Biochemist: The target is a von Hippel-Lindau disease tumour suppressor beta domain-containing protein from Chlamydomonadales, and the design is a 94-residue minibinder.

Target sequence: MEAPPEAASPPTCSWTDHTTGPTKLVIKNSSGKRVQLVWLSYDGADQIYNVLEDGQEAQQDTYSTHVWELRDEDGVRILQYAGPPAKLQVLQAGVSVVGLPPTPSAEAEQPPPGP

Starting design: GVKLSEEEKEELIRKLEEAREEVKKNFPNTSKQRYQVNLIKYAIKSIEKGASAELIQIMADDLAFMASHDGNYDGVAILEEIVDFLEEIIEANQ

Co-folded model of the target and the binder:
């Protein structure tokens, strides 16, 4: 396992490049508090996409180079993530990040194939 | 970065609105559709706030890539026109 020097801090902004591909995040809030799901834009601004009450779970279809952040109810960063499909769970003490199997693009949600 | 003229902003917004409509046609009432519509709205607001041509080009290129993955080829065509339009503006200022 190498830790290449050029792999510095994860980006704090969403980006796109040749590695960009569809992905899915499952976010589960088990923290006892409200959790915000936030998208970090290409220029560092942010947008709240969801607010999860304790016990709630949400799925977020996204792209692997789009950067997401979980924040507590005071807006403090809990976890920042970009990459392959994963379940992000906020616990009462800590967080869990577990990879999910690859999901076909939008095949489950795609329109029917044309004639 | 390279500033956009008011005429350039108006043209880009018009094309982004067309791209938004292609997204709505391609995936009605899906989480991907909502996500991509939100990103297009974000691009439009960024243009209105004076974002550089380079920043808008990154957003449009990303949207074109997403449209290609989803088979939204009419959307790809519009978004690639946006990318090309911005490339000409950027190159003219080098």
């Amino acid at each position: 396992m190498e830790a290449p020097p050029e792999a510095a801090s994860p980006p704090t902004c969403s980006w796109t490049d040749h590695t960009t591909g569809p992905t899915k995040l499952v976010i589960k809030n088990s923290s006892g508090k409200r959790v915000q799901l936030v998208w970090l834009s290409y220029d560092g601004a942010d947008q709240i996409y969801n607010v999860l009450e304790d016990g709630q779970e949400a799925q977020q279809d996204t792209y692997s180079t789009h950067v997401w952040e979980l924040r507590d109810e005071d807006g403090v960063r809990i976890l920042q993530y970009a990459g392959p499909p994963a379940k992000l769970q906020v616990l009462q003490a800590g967080v869990s990040v577990v990879g999910l199997p690859p999901t076909p693009s939008a095949e489950a949600e795609q329109p029917p194939p044309g004639p | 970065g390279v500033k956009l003229s008011e005429e350039e902003k108006e043209e880009l917004i018009r094309k982004l609105e067309e791209a938004r409509e292609e997204v709505k046609k391609n995936f009605p009432n899906t989480s991907k559709q909502r996500y991509q519509v939100n990103l297009i709205k974000y691009a439009i607001k960024s243009i209105e706030k004076g974002a550089s041509a380079e920043l808008i080009q990154i957003m449009a290129d990303d949207l074109a890539f997403m449209a290609s993955h989803d088979g939204n080829y009419d959307g790809v065509a519009i978004l690639e026109e946006i990318v090309d339009f911005l490339e000409e503006i950027i190159e003219a200022n080098q």

How does the design sit?

Structural biologist: Every structure and binding verdict here is computed rather than measured. The binder lays helices 2 and 3 across the target's strands and loops. On helix 2, Y35 nestles among target Y49, T62, Y63, H66 and W68, while L39 and Y42 meet target W39. On helix 3, L55, I58, M59 and D62 gather around the target's own Y42. Farther along, F65, M66 and H69 touch target T20, Y63 and P22, respectively.

Biochemist: Is the F65H mutant worth pursuing for binding?

Structural biologist: Yes, it is predicted to bind better, and it becomes the current lead. On helix 3, phenylalanine simply rests against target T20. Histidine keeps that contact and adds a hydrogen bond to the T20 backbone. A ring that can pair with the loop's polar backbone may explain the gain in this setting.

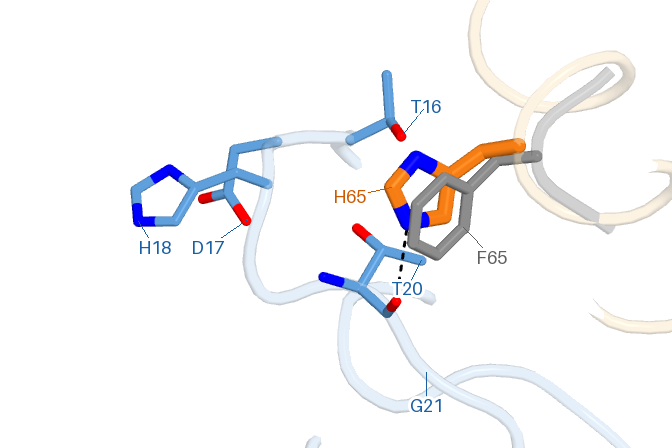
F65H near target T16, D17 and T20, with the old side chain gray, the new one orange and target residues blue. Each close-up shows one of several predicted models, with close polar atoms joined by dashes; the text follows the consensus of the predictions, so the two can differ.

Biochemist: Would H65Y with H69Y bind better or worse than the current lead?

Structural biologist: Worse, by prediction, so the lead stands. Both histidines hydrogen-bond to the backbone of target T20. Y65 keeps its bond and also touches target T16, whereas Y69 retains only the contact with target P22. Binder Y35 gains a hydrogen bond to target W39. These mixed shifts don't clearly explain the decline or single out either change.

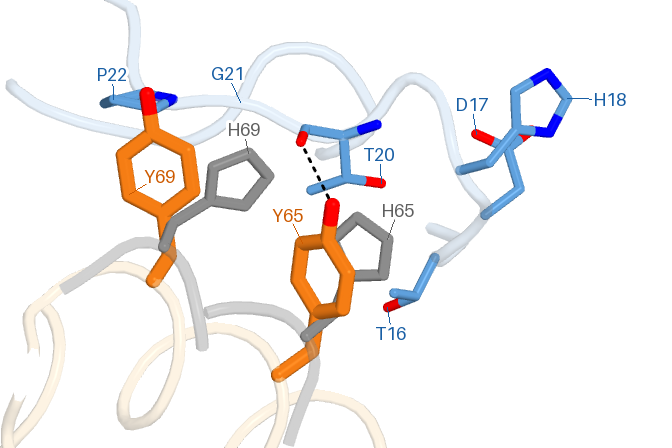
H65Y and H69Y beside target T16, T20, G21 and P22.

Biochemist: How does M66E look for binding?

Structural biologist: Very poor; predicted binding deteriorates sharply. The methionine on helix 3 lies against target Y63, and with glutamate the binder has no reliable placement. A flexible, nonpolar chain suits an aromatic neighbour, while a carboxylate there would probably pay heavily for shedding its water.

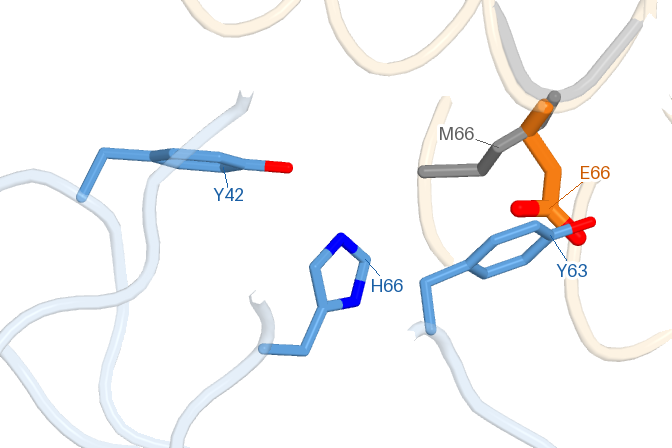
M66E laid onto the earlier design's pose, with target Y42, Y63 and H66.

Biochemist: Is I58L together with D70E worth pursuing?

Structural biologist: Yes, the model has it binding better, and both changes enter the lead. On helix 3, L58 leans on target Y42 as isoleucine did. D70 only grazes target Y63, but the longer E70 reaches it with a hydrogen bond. Binder D61 and H65 also gain contact with target T16, and H65 with target D17. Extra reach or a better-seated helix could be responsible; neither change is tested alone.

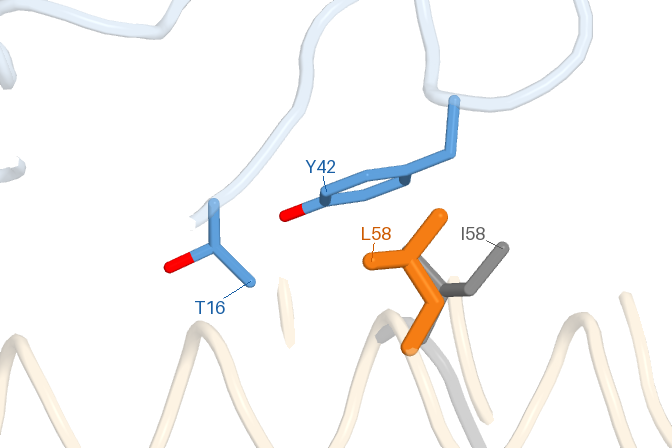
I58L with target T16 and Y42.

Biochemist: Would Y35T with D62E bind better or worse?

Structural biologist: Far worse in the prediction, with no dependable binding arrangement. Binder Y35 fills an aromatic-rich site and hydrogen-bonds to target T62 and H66. Binder D62 hydrogen-bonds to target T16, Y42 and H66. Threonine is probably too small for the first job, and glutamate may overreach in the second, but their effects can't be separated.

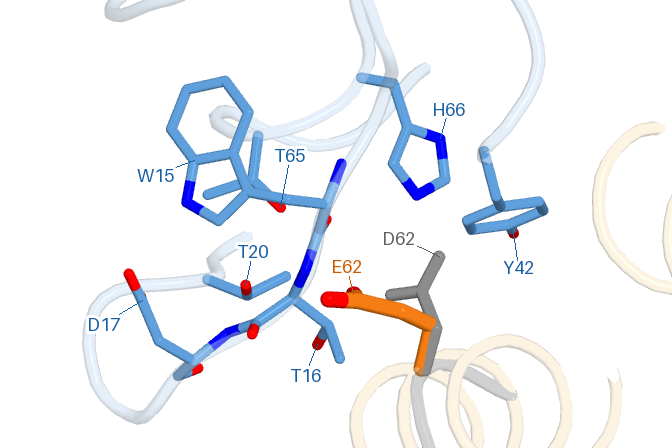
D62E laid onto the earlier design's pose, among target T16, Y42 and H66.

Biochemist: How does N38F look?

Structural biologist: Poor, with a large predicted loss of binding. N38 on helix 2 only brushes target Y49, and the phenylalanine mutant can't be placed with confidence. So faint a contact doesn't explain the loss. One possibility is that the interface edge has no room for a bulky ring.

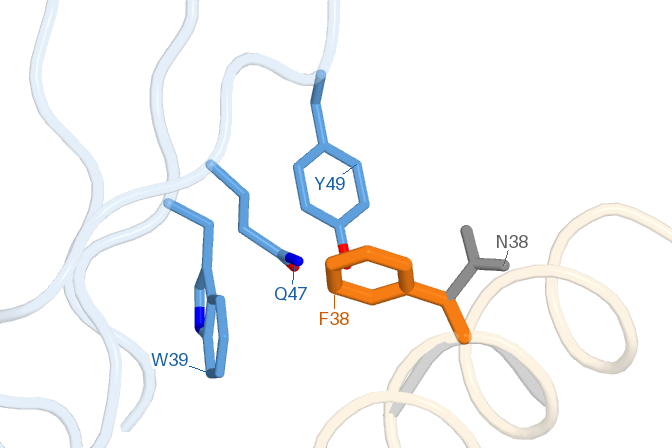
N38F laid onto the earlier design's pose, near target W39, Q47 and Y49.

Biochemist: Is D62I worth pursuing for binding?

Structural biologist: No, it is expected to bind much worse, and its position on the target becomes uncertain. Isoleucine cannot make the aspartate's hydrogen bonds to target T16, Y42 and H66. Covering those polar groups with hydrocarbon would probably leave them without partners.

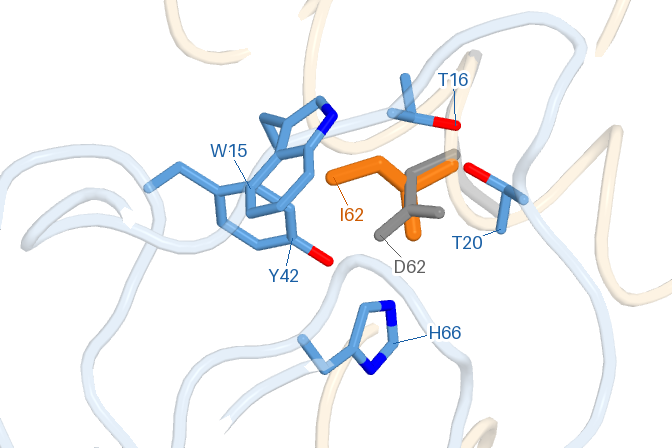
D62I laid onto the earlier design's pose, with target T16, Y42 and H66.

Biochemist: Would D62V bind better or worse than the current lead?

Structural biologist: Far worse, as modelled, again without a trustworthy pose. Valine is closer to aspartate in size, yet offers nothing to the hydroxyls of target T16 and Y42 or the ring nitrogens of target H66. That points to lost polar chemistry more than excess bulk, though both replacements are also beta-branched, which helices tend to disfavor.

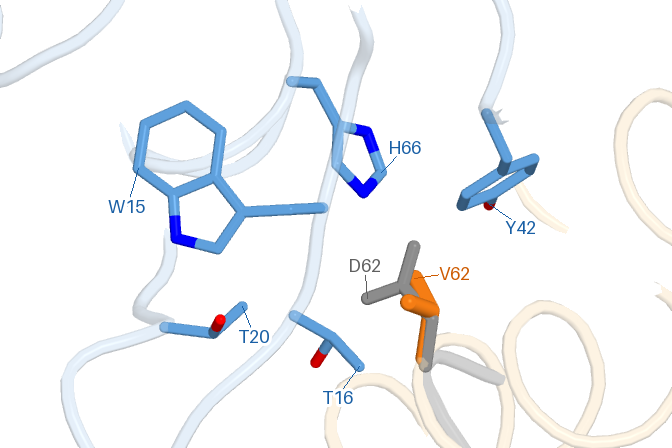
D62V laid onto the earlier design's pose, near target W15, T16, Y42 and H66.

Biochemist: How does E70F look for binding?

Structural biologist: Very poor; computed binding falls steeply. Binder E70 hydrogen-bonds to target Y63, and with phenylalanine no convincing complex emerges. Earlier designs dock without that bond, so its loss is unlikely to be the whole story. A large nonpolar ring may simply fit this spot badly.

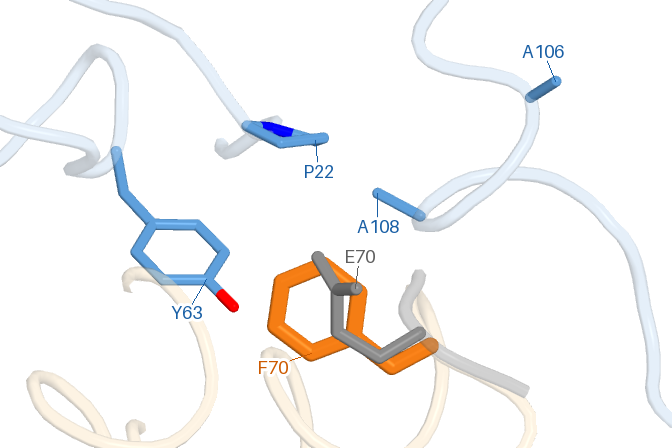
E70F with target P22 and Y63.

Biochemist: Is the binder's D61F change worth pursuing?

Structural biologist: No, it is predicted to bind worse. The aspartate on helix 3 touches target T16, whereas phenylalanine finds no lasting partner. Binder L55 also loses contact with target Y42, D62 no longer presses against target H66, and H65 loses a hydrogen bond to target T16. The ring seems to unsettle its neighbours while adding nothing itself.

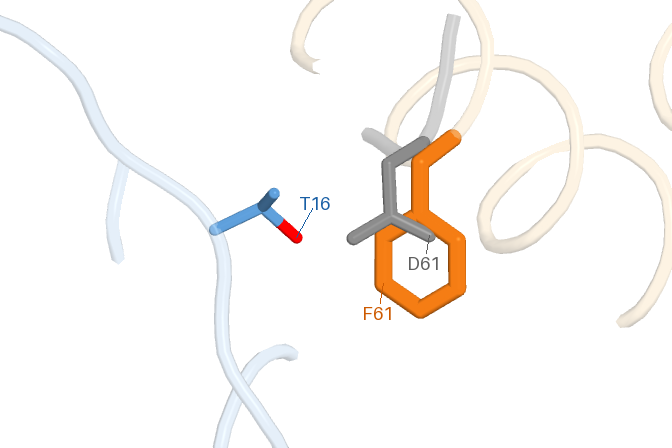
Binder D61F beside target T16.

Biochemist: Would Y35P with L39P bind better or worse?

Structural biologist: Much worse, the prediction says, and the binder has no clear seat. The pair removes the tyrosine that bonds to target T62 and H66, along with the leucine lying on target W39. Proline also lacks the backbone NH that a helix needs, so prolines a turn apart may distort helix 2 itself.

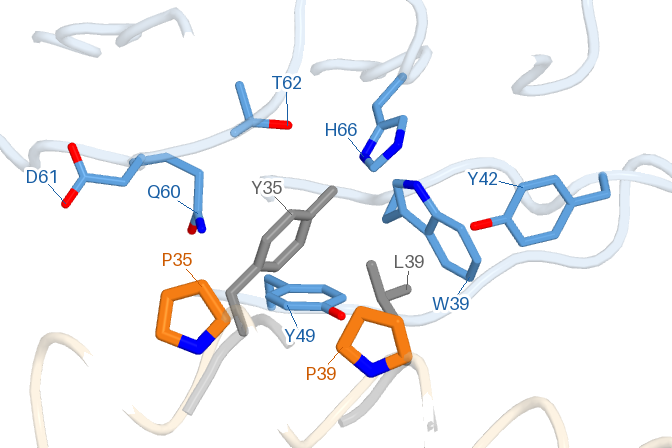
Y35P and L39P laid onto the earlier design's pose, with target W39, Y49, T62 and H66.

Biochemist: How does Y35L look?

Structural biologist: Poor; modelled binding drops a long way. Tyrosine contacts target Y49, T62, H66 and W68, while leucine touches only target Y63 and makes no hydrogen bonds. Binder D62 also stops pressing against target H66. This single change shows that Y35 matters in its own right, and suggests that hydrophobicity alone cannot replace a long ring with a polar tip.

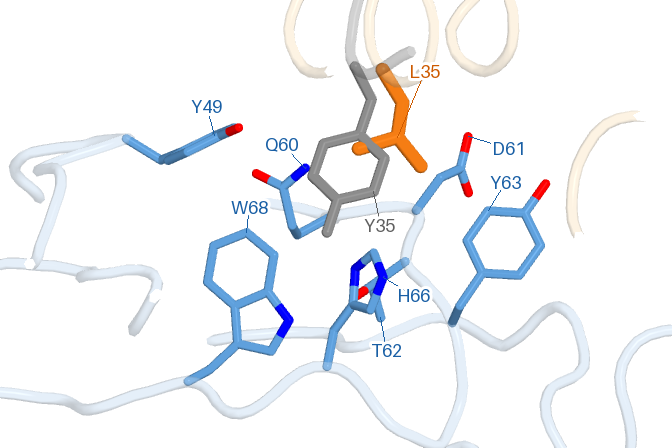
Y35L among target Y49, T62, Y63, H66 and W68.

Biochemist: Is Y35F with L39F worth pursuing?

Structural biologist: No, it is expected to bind far worse, with no credible docking. F35 keeps the ring but lacks the hydroxyl for bonding to target T62 and H66. F39 puts more bulk where leucine meets target W39. The missing hydroxyl is a plausible cause, but so is crowding, and this pair can't distinguish them.

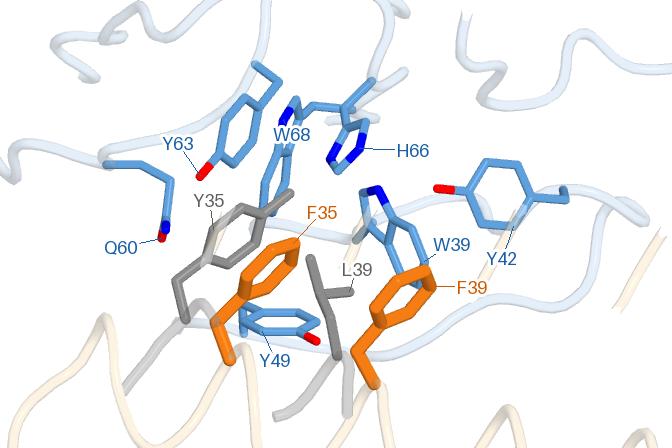
Y35F and L39F with target W39, Y49, H66 and W68.

Biochemist: Would H65L with H69F bind better or worse than the current lead?

Structural biologist: Better, by prediction, and this becomes the lead. H65 hydrogen-bonds to target T16 and the D17 backbone; L65 instead rests on target T20. H69 bonds to the target's T20 backbone and E107; F69 gives those up, keeps contact with target G21, P22 and Y63, and also lies against T20.

Elsewhere, binder D61 leaves target T16, D62 eases off target H66, and E70 loses its bond to target Y63. I infer that nonpolar cover over this patch outweighs hydrogen bonds that must compete with water.

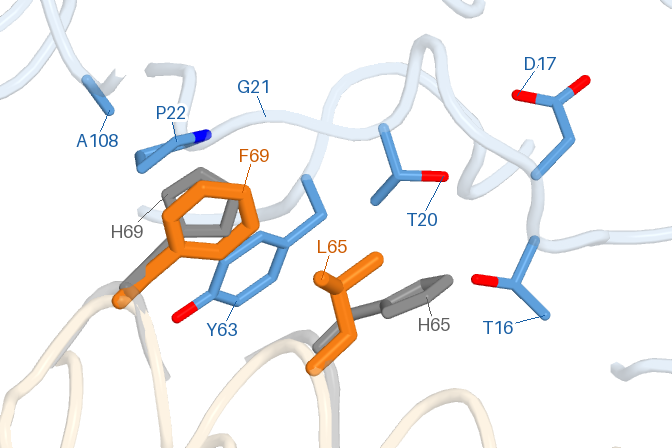
H65L and H69F beside target T20, G21, P22 and Y63.

Biochemist: How does L65H look, with F69 kept?

Structural biologist: Poor; predicted binding weakens, so leucine stays. L65 sits against target T20, but histidine now merely skims target T16, without its earlier hydrogen bonds. Binder F69 loses contact with T20 as well. Leucine therefore contributes in this background, perhaps by helping seat the neighbouring ring. The best choice at 65 seems to depend on its surroundings.

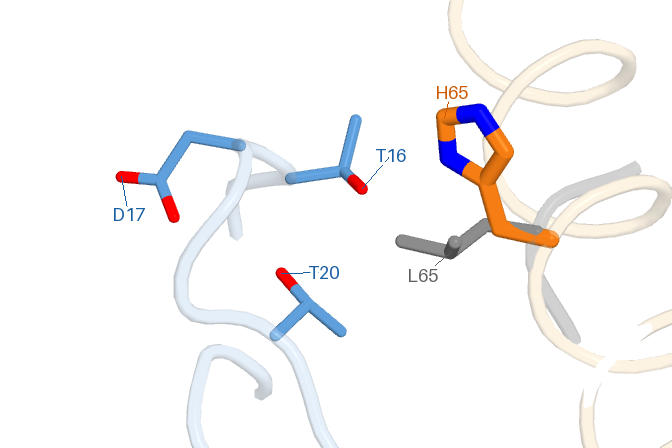
L65H near target T16, D17 and T20.

Biochemist: Is the binder's Y42M change worth pursuing?

Structural biologist: No, it is computed to bind much worse. This helix 2 tyrosine spans target W39, S41 and Q47 and hydrogen-bonds to S41. Methionine keeps only the W39 contact. The site appears to reward a broad ring with a hydroxyl, and methionine supplies neither.

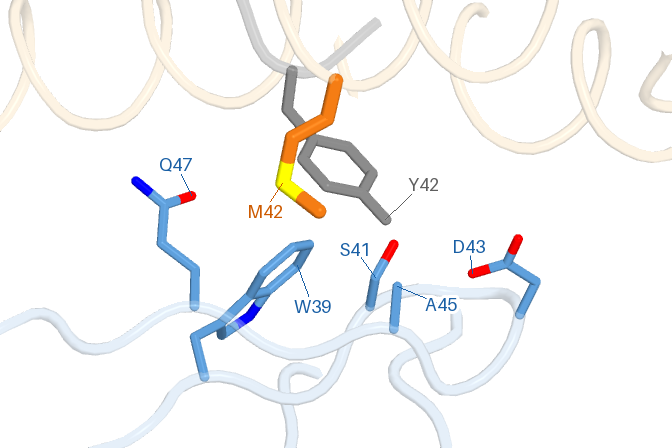
Binder Y42M with target W39, S41 and Q47.

Biochemist: Would M66S with E70D bind better or worse?

Structural biologist: Far worse in the model, and the binder shifts. M66 lies against target Y63 and H66; serine loses H66, though it still touches Y63 and makes a backbone hydrogen bond with it. E70 only grazes Y63, and D70 has no stable contact. Binder L39 now meets target H66, while binder Y42 leaves target Q47 and bonds to target D43. Losing methionine's nonpolar bulk would fit the M66E result, but the changes aren't separated here.

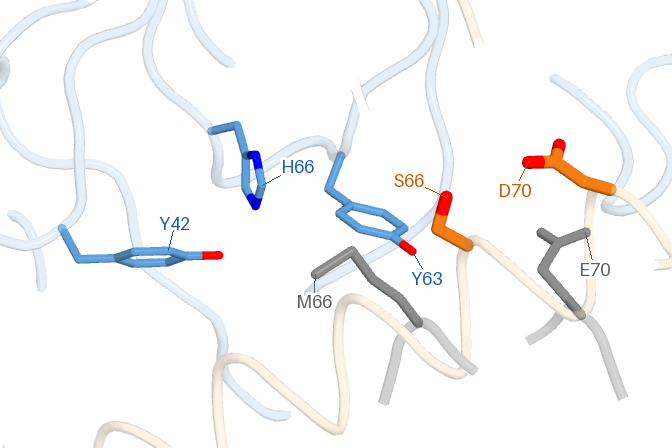
M66S and E70D near target Y42, Y63 and H66.

Biochemist: How does Y35K with L65N look?

Structural biologist: Very poor; predicted binding falls sharply, and no pose is well supported. Lysine puts a flexible, charged chain where tyrosine fits among target Y49, Y63, H66 and W68. Asparagine replaces leucine's nonpolar contact with target T20. Either could hurt, in keeping with the single changes at those positions.

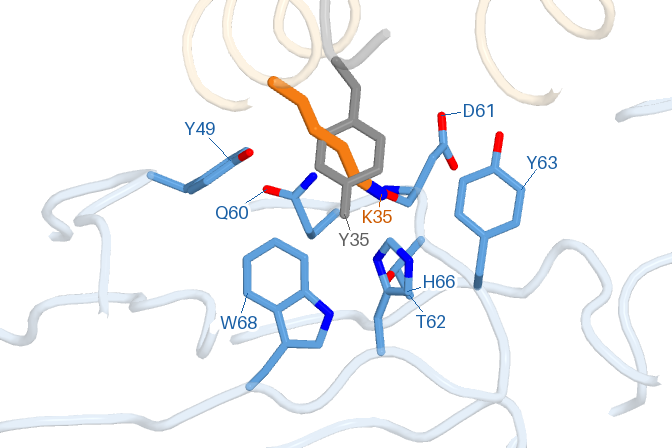
Y35K among target Y49, T62, Y63, H66 and W68.

Biochemist: Which design comes out best overall?

Structural biologist: The one carrying I58L, F65L, H69F and D70E relative to the start. It is predicted to bind far better than the starting design, with a confidently modelled interface.

Final design: GVKLSEEEKEELIRKLEEAREEVKKNFPNTSKQRYQVNLIKYAIKSIEKGASAELIQLMADDLALMASFEGNYDGVAILEEIVDFLEEIIEANQ

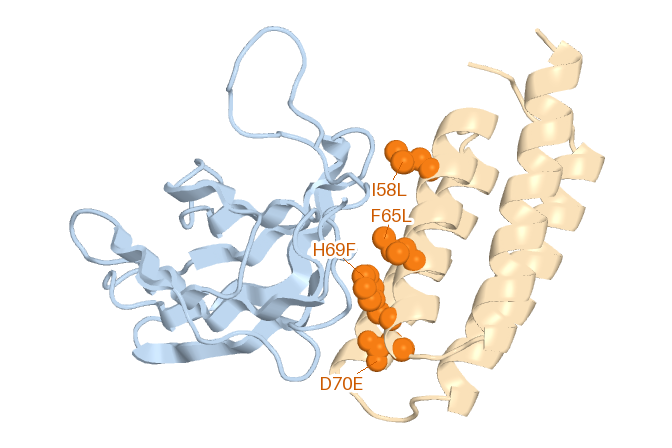
The whole final complex, with the target pale blue, the binder pale orange and side chains that differ from the start as orange spheres.

Biochemist: What does this target want from a binder?

Structural biologist: On helix 2, the predictions favor tyrosine at 35, filling the aromatic-rich site and bonding to target T62 and H66, and tyrosine at 42, lying on target W39 and bonding to S41. On helix 3, they favor aspartate at 62 for target T16, Y42 and H66, methionine at 66 against target Y63, and leucine at 65 paired with phenylalanine at 69 over the target's T20 to P22 loop. L58 and E70 are supported only as a pair. Binder L39, L55 and M59 supply nonpolar contacts, though none is tested alone.

The predictions disfavor aliphatic replacements for those tyrosines or D62, a negative charge at 66, and prolines in helix 2. They also argue against phenylalanine at binder positions 38, 61 and 70, where a light contact does not mean that a large ring is welcome.